# Design review: a minibinder for an actinomycete dehydratase

Target, a dehydratase from Actinomycetes (possibly a single domain): MTSPVLAVPRPVREPGRDEGSGGWSAGFSVTVDESEPVFAGHYPDFPIFPGVCVMECVRRAAEAAKPPESGELRLTAVESSRFLAAVHPGDELAIELTWSPRGEDWRCSARVATERGQAASVRLRYRREATA

Starting binder, 63 residues: MPKRKLIVILRDKDGKRKTFTLEKGKPKQTKEDDGVTVTLDSDGTIAIEFEDIEIEYIYVLDN

The site has two parts. Binder strand 5 pairs with a target strand through backbone hydrogen bonds to T76, V78 and S81. Beside it, binder strand 6 covers target C53, the helical residues M55 and R59, and the aromatic rings of F46, F49 and F83. Every structure and binding outcome here is computed, with nothing measured.

## The paired strand and the helix face

Trial 1 makes the swap F50K in the starting design. Binder F50 rests against target L75, T76 and A77 and shares a backbone hydrogen bond with T76. After the swap, the binder is predicted to hold the target far more loosely. No reliable pose emerges, probably because a flexible, charged lysine cannot replace the ring's nonpolar packing.

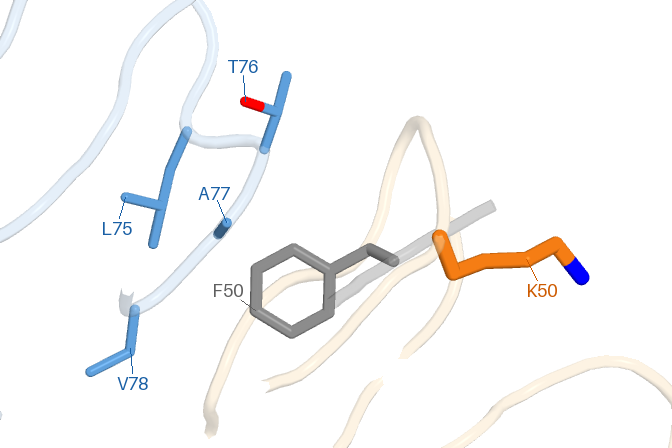
F50K overlaid on the starting pose, with the old side chain gray, the new one orange and target L75, T76, A77 and V78 blue. These views use one predicted model apiece and draw its polar contacts as dashes; the description keeps to bonds found in a majority of the models.

Trial 2 is Y57S on strand 6, where the tyrosine leans on target F46. The swap is classed as enhancing predicted affinity, and this design becomes the current lead. S57 only grazes target E56 and R59, but the backbone of binder I58 gains a hydrogen bond to target E56, while binder I46 loses its packing on S81. Removing the bulky ring may let strand 6 settle against the helix.

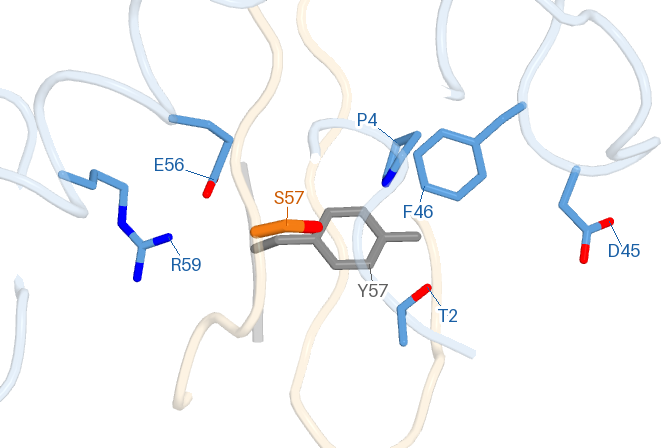
Y57S beside target F46, E56 and R59.

Trial 3 tests I46Q. Binder I46 pairs with the backbone of target S81 and lies against F83. Modelled binding drops sharply. Glutamine keeps both contacts and even adds a hydrogen bond to S81, so the contacts alone do not explain the loss. Partly burying a polar amide beside F83 may cost more than the bond returns.

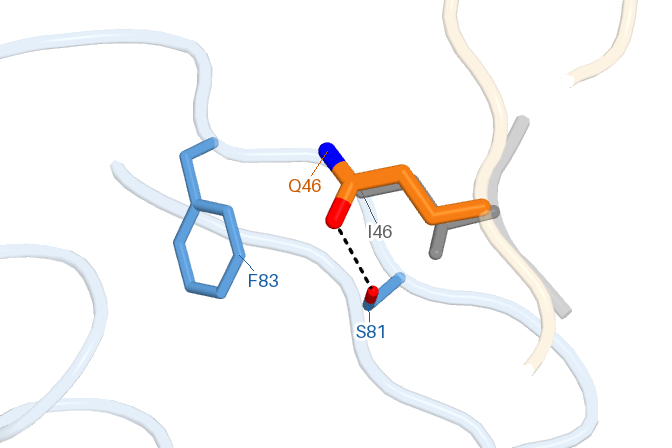
I46Q with target S81 and F83.

Trial 4 combines A47S/Y59H. Binder A47 brushes target V78 and E79, while Y59 sits against target V5, C53 and E56. The prediction is a worse binder. S47 hydrogen-bonds to the E79 backbone, H59 moves to target P4 and V52, and binder V60 loses target M55. That lost packing may outweigh the new bond, though neither swap is isolated.

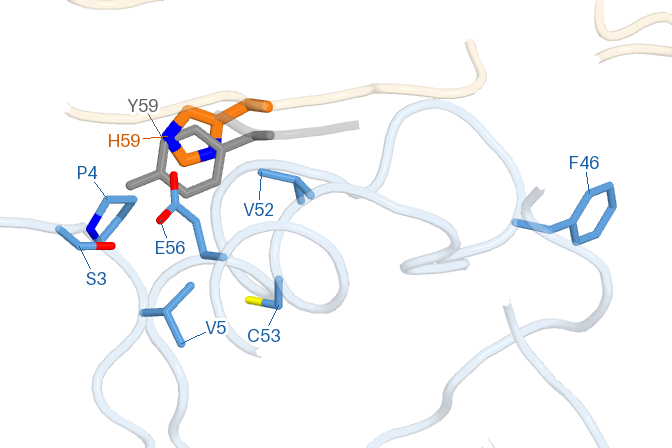
Y59H among target P4, V5, V52, C53 and E56.

Trial 5 is I48V/E49D/I55T/L61N. Binder I48 meets target V78 through both backbone and side chain. The others make light contact: E49 with target T76 and A77, I55 with R59, and L61 with C53. Predicted affinity trails the current lead's by a wide margin, and the binder cannot be placed with confidence. Making three nonpolar side chains smaller or more polar plausibly removes too much packing.

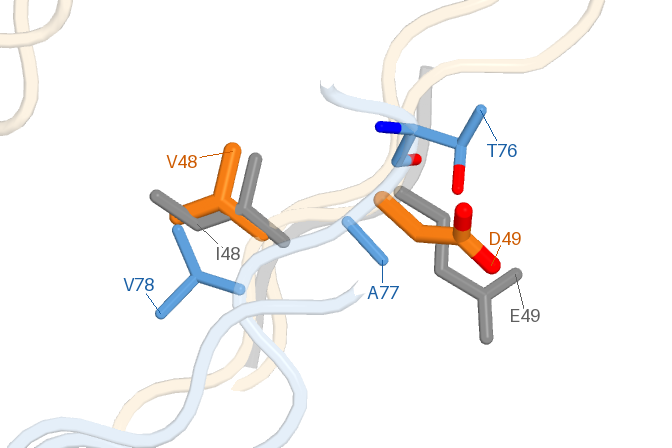
I48V and E49D overlaid on the earlier pose, by target T76, A77 and V78.

Trial 6, S57D/L61F, changes binder residues that skim the target, S57 at E56 and R59, and L61 at C53. Applied to the current lead, the pair strongly disfavors modelled binding, leaving no dependable pose. Aspartate may repel target E56, or phenylalanine may crowd the nearby loop.

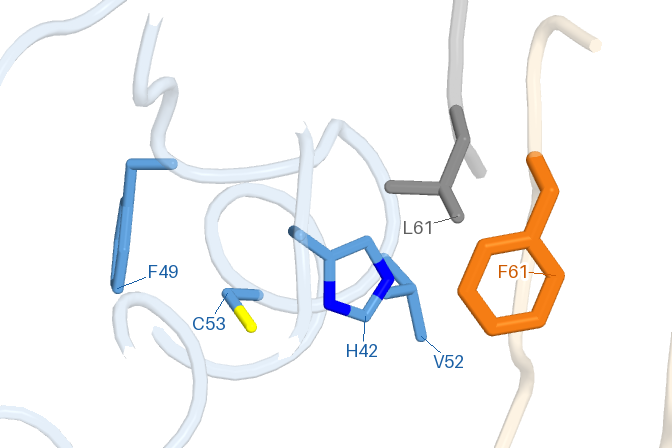
L61F near target H42, F49, V52 and C53.

Trial 7 is I46V/I48A/E49D/L61H. Binder I46 and I48 press on target F83 and V78 respectively, while E49 and L61 make only glancing contact. The variant is expected to grip far more loosely than the current lead. Backbone pairing survives at 46 and 48, but both side chains lose their packing. The pose shifts: binder E51 gains a salt bridge to target R127, while strand 6 gives up contacts with target C53, M55 and E56. Strand pairing alone appears insufficient.

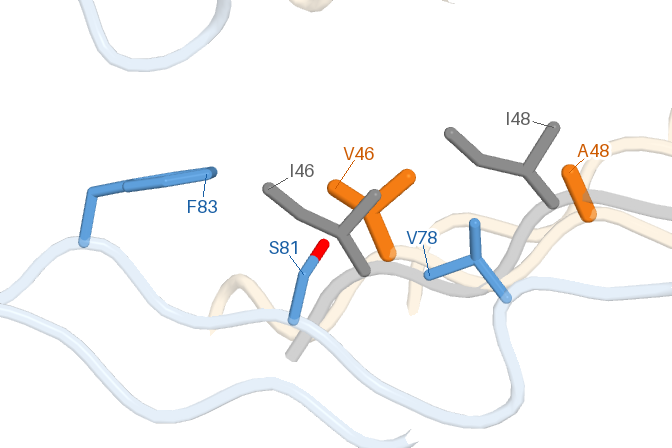
I46V and I48A opposite target V78, S81 and F83.

## The paired strand and its adjoining loop

Trial 8 makes A47V/E49D/E54K/L61N. Binder E54 packs against target R74 and forms a salt bridge with it, but lies near the like-charged target E129. The other three hardly reach the target. The set is classed as greatly reducing predicted affinity, with no trustworthy pose. Repulsion between lysine and R74 is one possible cause, inseparable here from the other swaps.

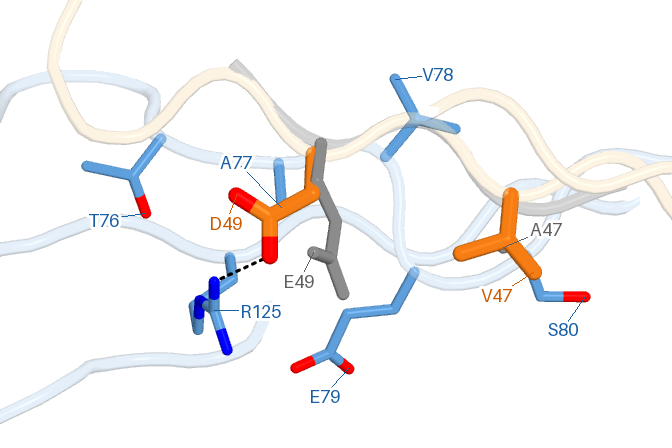
A47V and E49D along target T76 through S80.

Trial 9 tries I48M/E54L, replacing the binder residues on target V78 and R74. Modelled binding rises, and both swaps join Y57S in the current lead. M48 keeps both kinds of contact with V78, and L54 rests on R74 without the salt bridge. Binder I46 adds a hydrogen bond to target S81, F50 reaches V78, and L61 reaches V52. Flexible methionine may seat the strand better, and leucine may relieve repulsion from E129, but their shares are unknown.

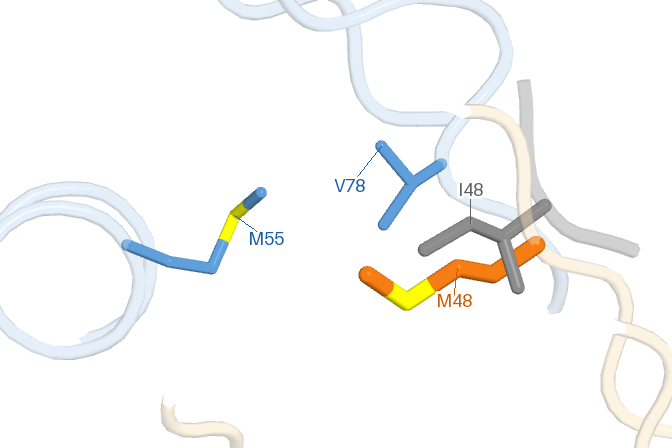
I48M with target M55 and V78.

## The aromatic patch and the strand ends

Trial 10 is L61K. In the current lead, binder L61 nestles against target F46 and V52. The prediction is a much worse binder, for which no pose is convincing. The likely reason is that this nonpolar patch offers nothing to compensate a charge.

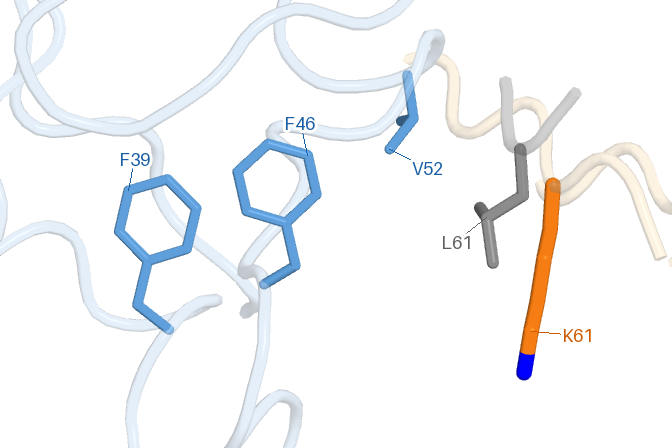
L61K beside target F39, F46 and V52.

Trial 11 pairs F50K/L61M. Binder F50 now spans target L75 through V78, and L61 touches F46 and V52. Computed affinity falls far short of the current lead's, again without a reliable pose. Since F50K did similar harm alone, it is the likelier cause, and L61M cannot be judged.

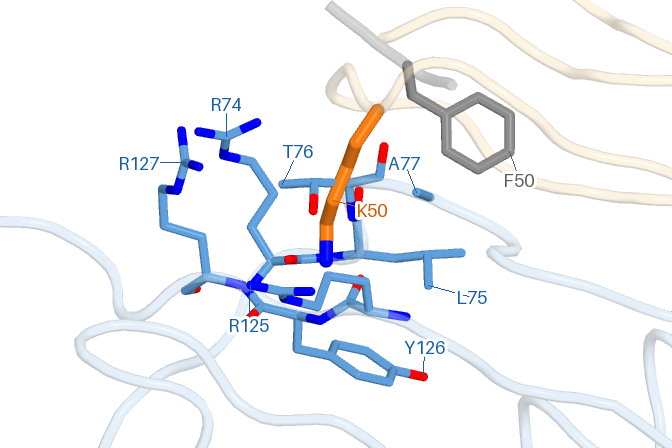
F50K overlaid on the earlier pose, near target R74, L75, T76 and A77.

Trial 12 is T19S/D43H/A47G/N63D. Binder D43 forms a salt bridge with target R82, N63 lies on F49, A47 brushes V78 and E79, and T19 has no consistent contact. Together the swaps heavily disfavor predicted binding. H43 makes a backbone hydrogen bond to R82 in place of the salt bridge, and D63 leaves F49. The extra contacts that binder I46 and F50 gained in trial 9 also disappear. Lost charge pairing and a strand loosened by glycine could both contribute.

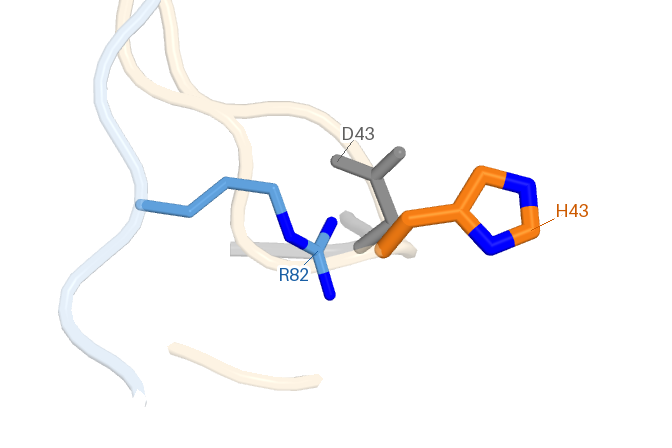
D43H facing target R82.

Trial 13 makes I7L/M48I/D52L/V60Y. Binder V60 fits against target M55 and F83, M48 holds V78, D52 grazes R74, and I7 now has no lasting contact. The binder is predicted to hold on far more weakly, and its placement is uncertain. Tyrosine may be too large for valine's space, although the other swaps cloud that reading.

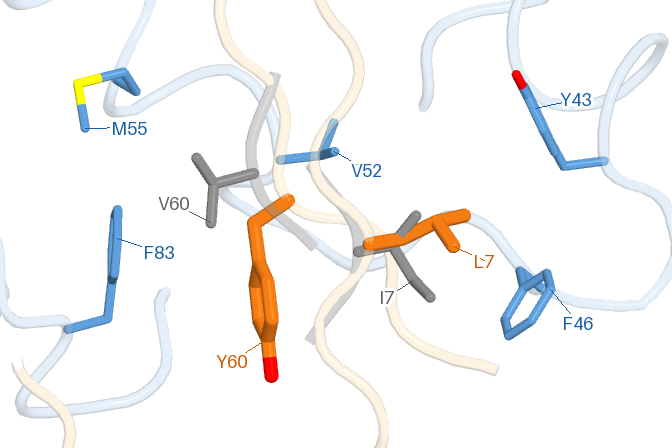
V60Y and I7L overlaid on the earlier pose, with target F46, V52, M55 and F83.

Trial 14 is I7V/A47S/M48I/Y59L. Binder Y59 covers target V52, C53 and E56, and M48 sits on V78, while I7 and A47 touch little or nothing. The combination is classed as sharply lowering computed affinity, and yields no credible pose. Losing the ring at 59, the methionine at 48, or both may be responsible.

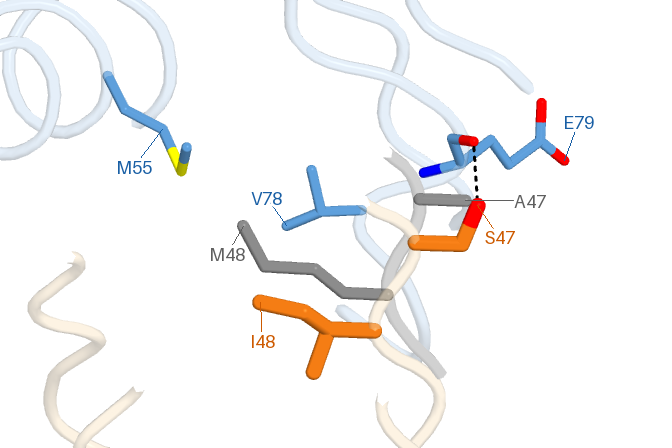
M48I and A47S near target M55, V78 and E79.

Trial 15 tries D62H, at a binder loop residue that just reaches target F83. Modelled binding drops steeply. H62 packs against F83, but neighboring binder L61 loses target V52. The new contact may pull the end of strand 6 out of place, though so small a change hardly explains the size of the loss.

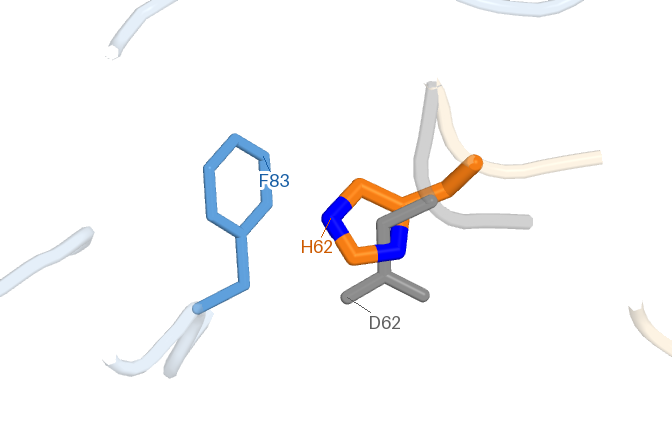
D62H next to target F83.

Trial 16 combines L10V/A47S/Y59H/D62P. Binder Y59 lies on target V52, C53 and E56, A47 skims V78 and E79, D62 skims F83, and L10 has no stable contact. The prediction is a better binder, and all four swaps carry forward. H59 hydrogen-bonds to target S3 and packs against F39, C53 and E56. Binder I55 gains target L75, while L61 loses V52 and P62 makes no steady contact. Because A47S/Y59H lowered predicted binding in trial 4, the gain probably depends on context or on the other swaps. Proline stiffening the binder's tail is one possibility.

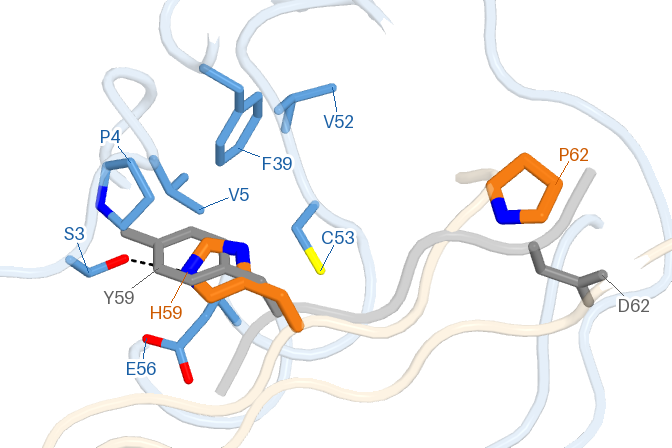
Y59H and D62P, with target S3, F39, C53 and E56.

## The whole interface

The best design carries L10V/A47S/I48M/E54L/Y57S/Y59H/D62P. It has a confidently modelled interface and is predicted to bind far better than the start.

Its sequence: MPKRKLIVIVRDKDGKRKTFTLEKGKPKQTKEDDGVTVTLDSDGTISMEFEDILIESIHVLPN

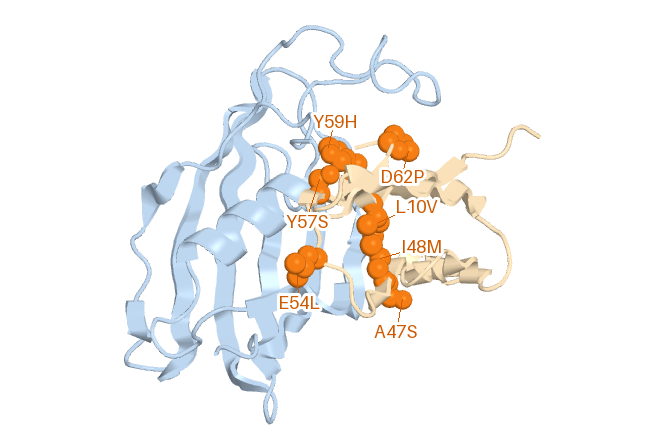
The final complex, with the target pale blue, the binder pale orange and side chains that differ from the start as orange spheres.

The predictions favor a binder strand that pairs with target T76, V78 and S81 and backs those bonds with substantial nonpolar side chains: I46 on target F83, M48 on V78, and F50 across L75 to V78. At its ends, they favor an acidic residue at 43 facing target R82 and, alongside M48, leucine at 54 against R74.

On strand 6, they favor a small serine at 57, compact V60 against target M55 and F83, and nonpolar L61 on F46 and F49. Position 59 carries a ring in every lead, with tyrosine or histidine depending on context. The clearest things to avoid are lysine at 50 or 61, glutamine at 46 and histidine at 62. Combined swaps also argue, less directly, against shrinking 46 and 48 or enlarging 60. An added hydrogen bond does not by itself improve predicted binding, so preserving the nonpolar packing comes first.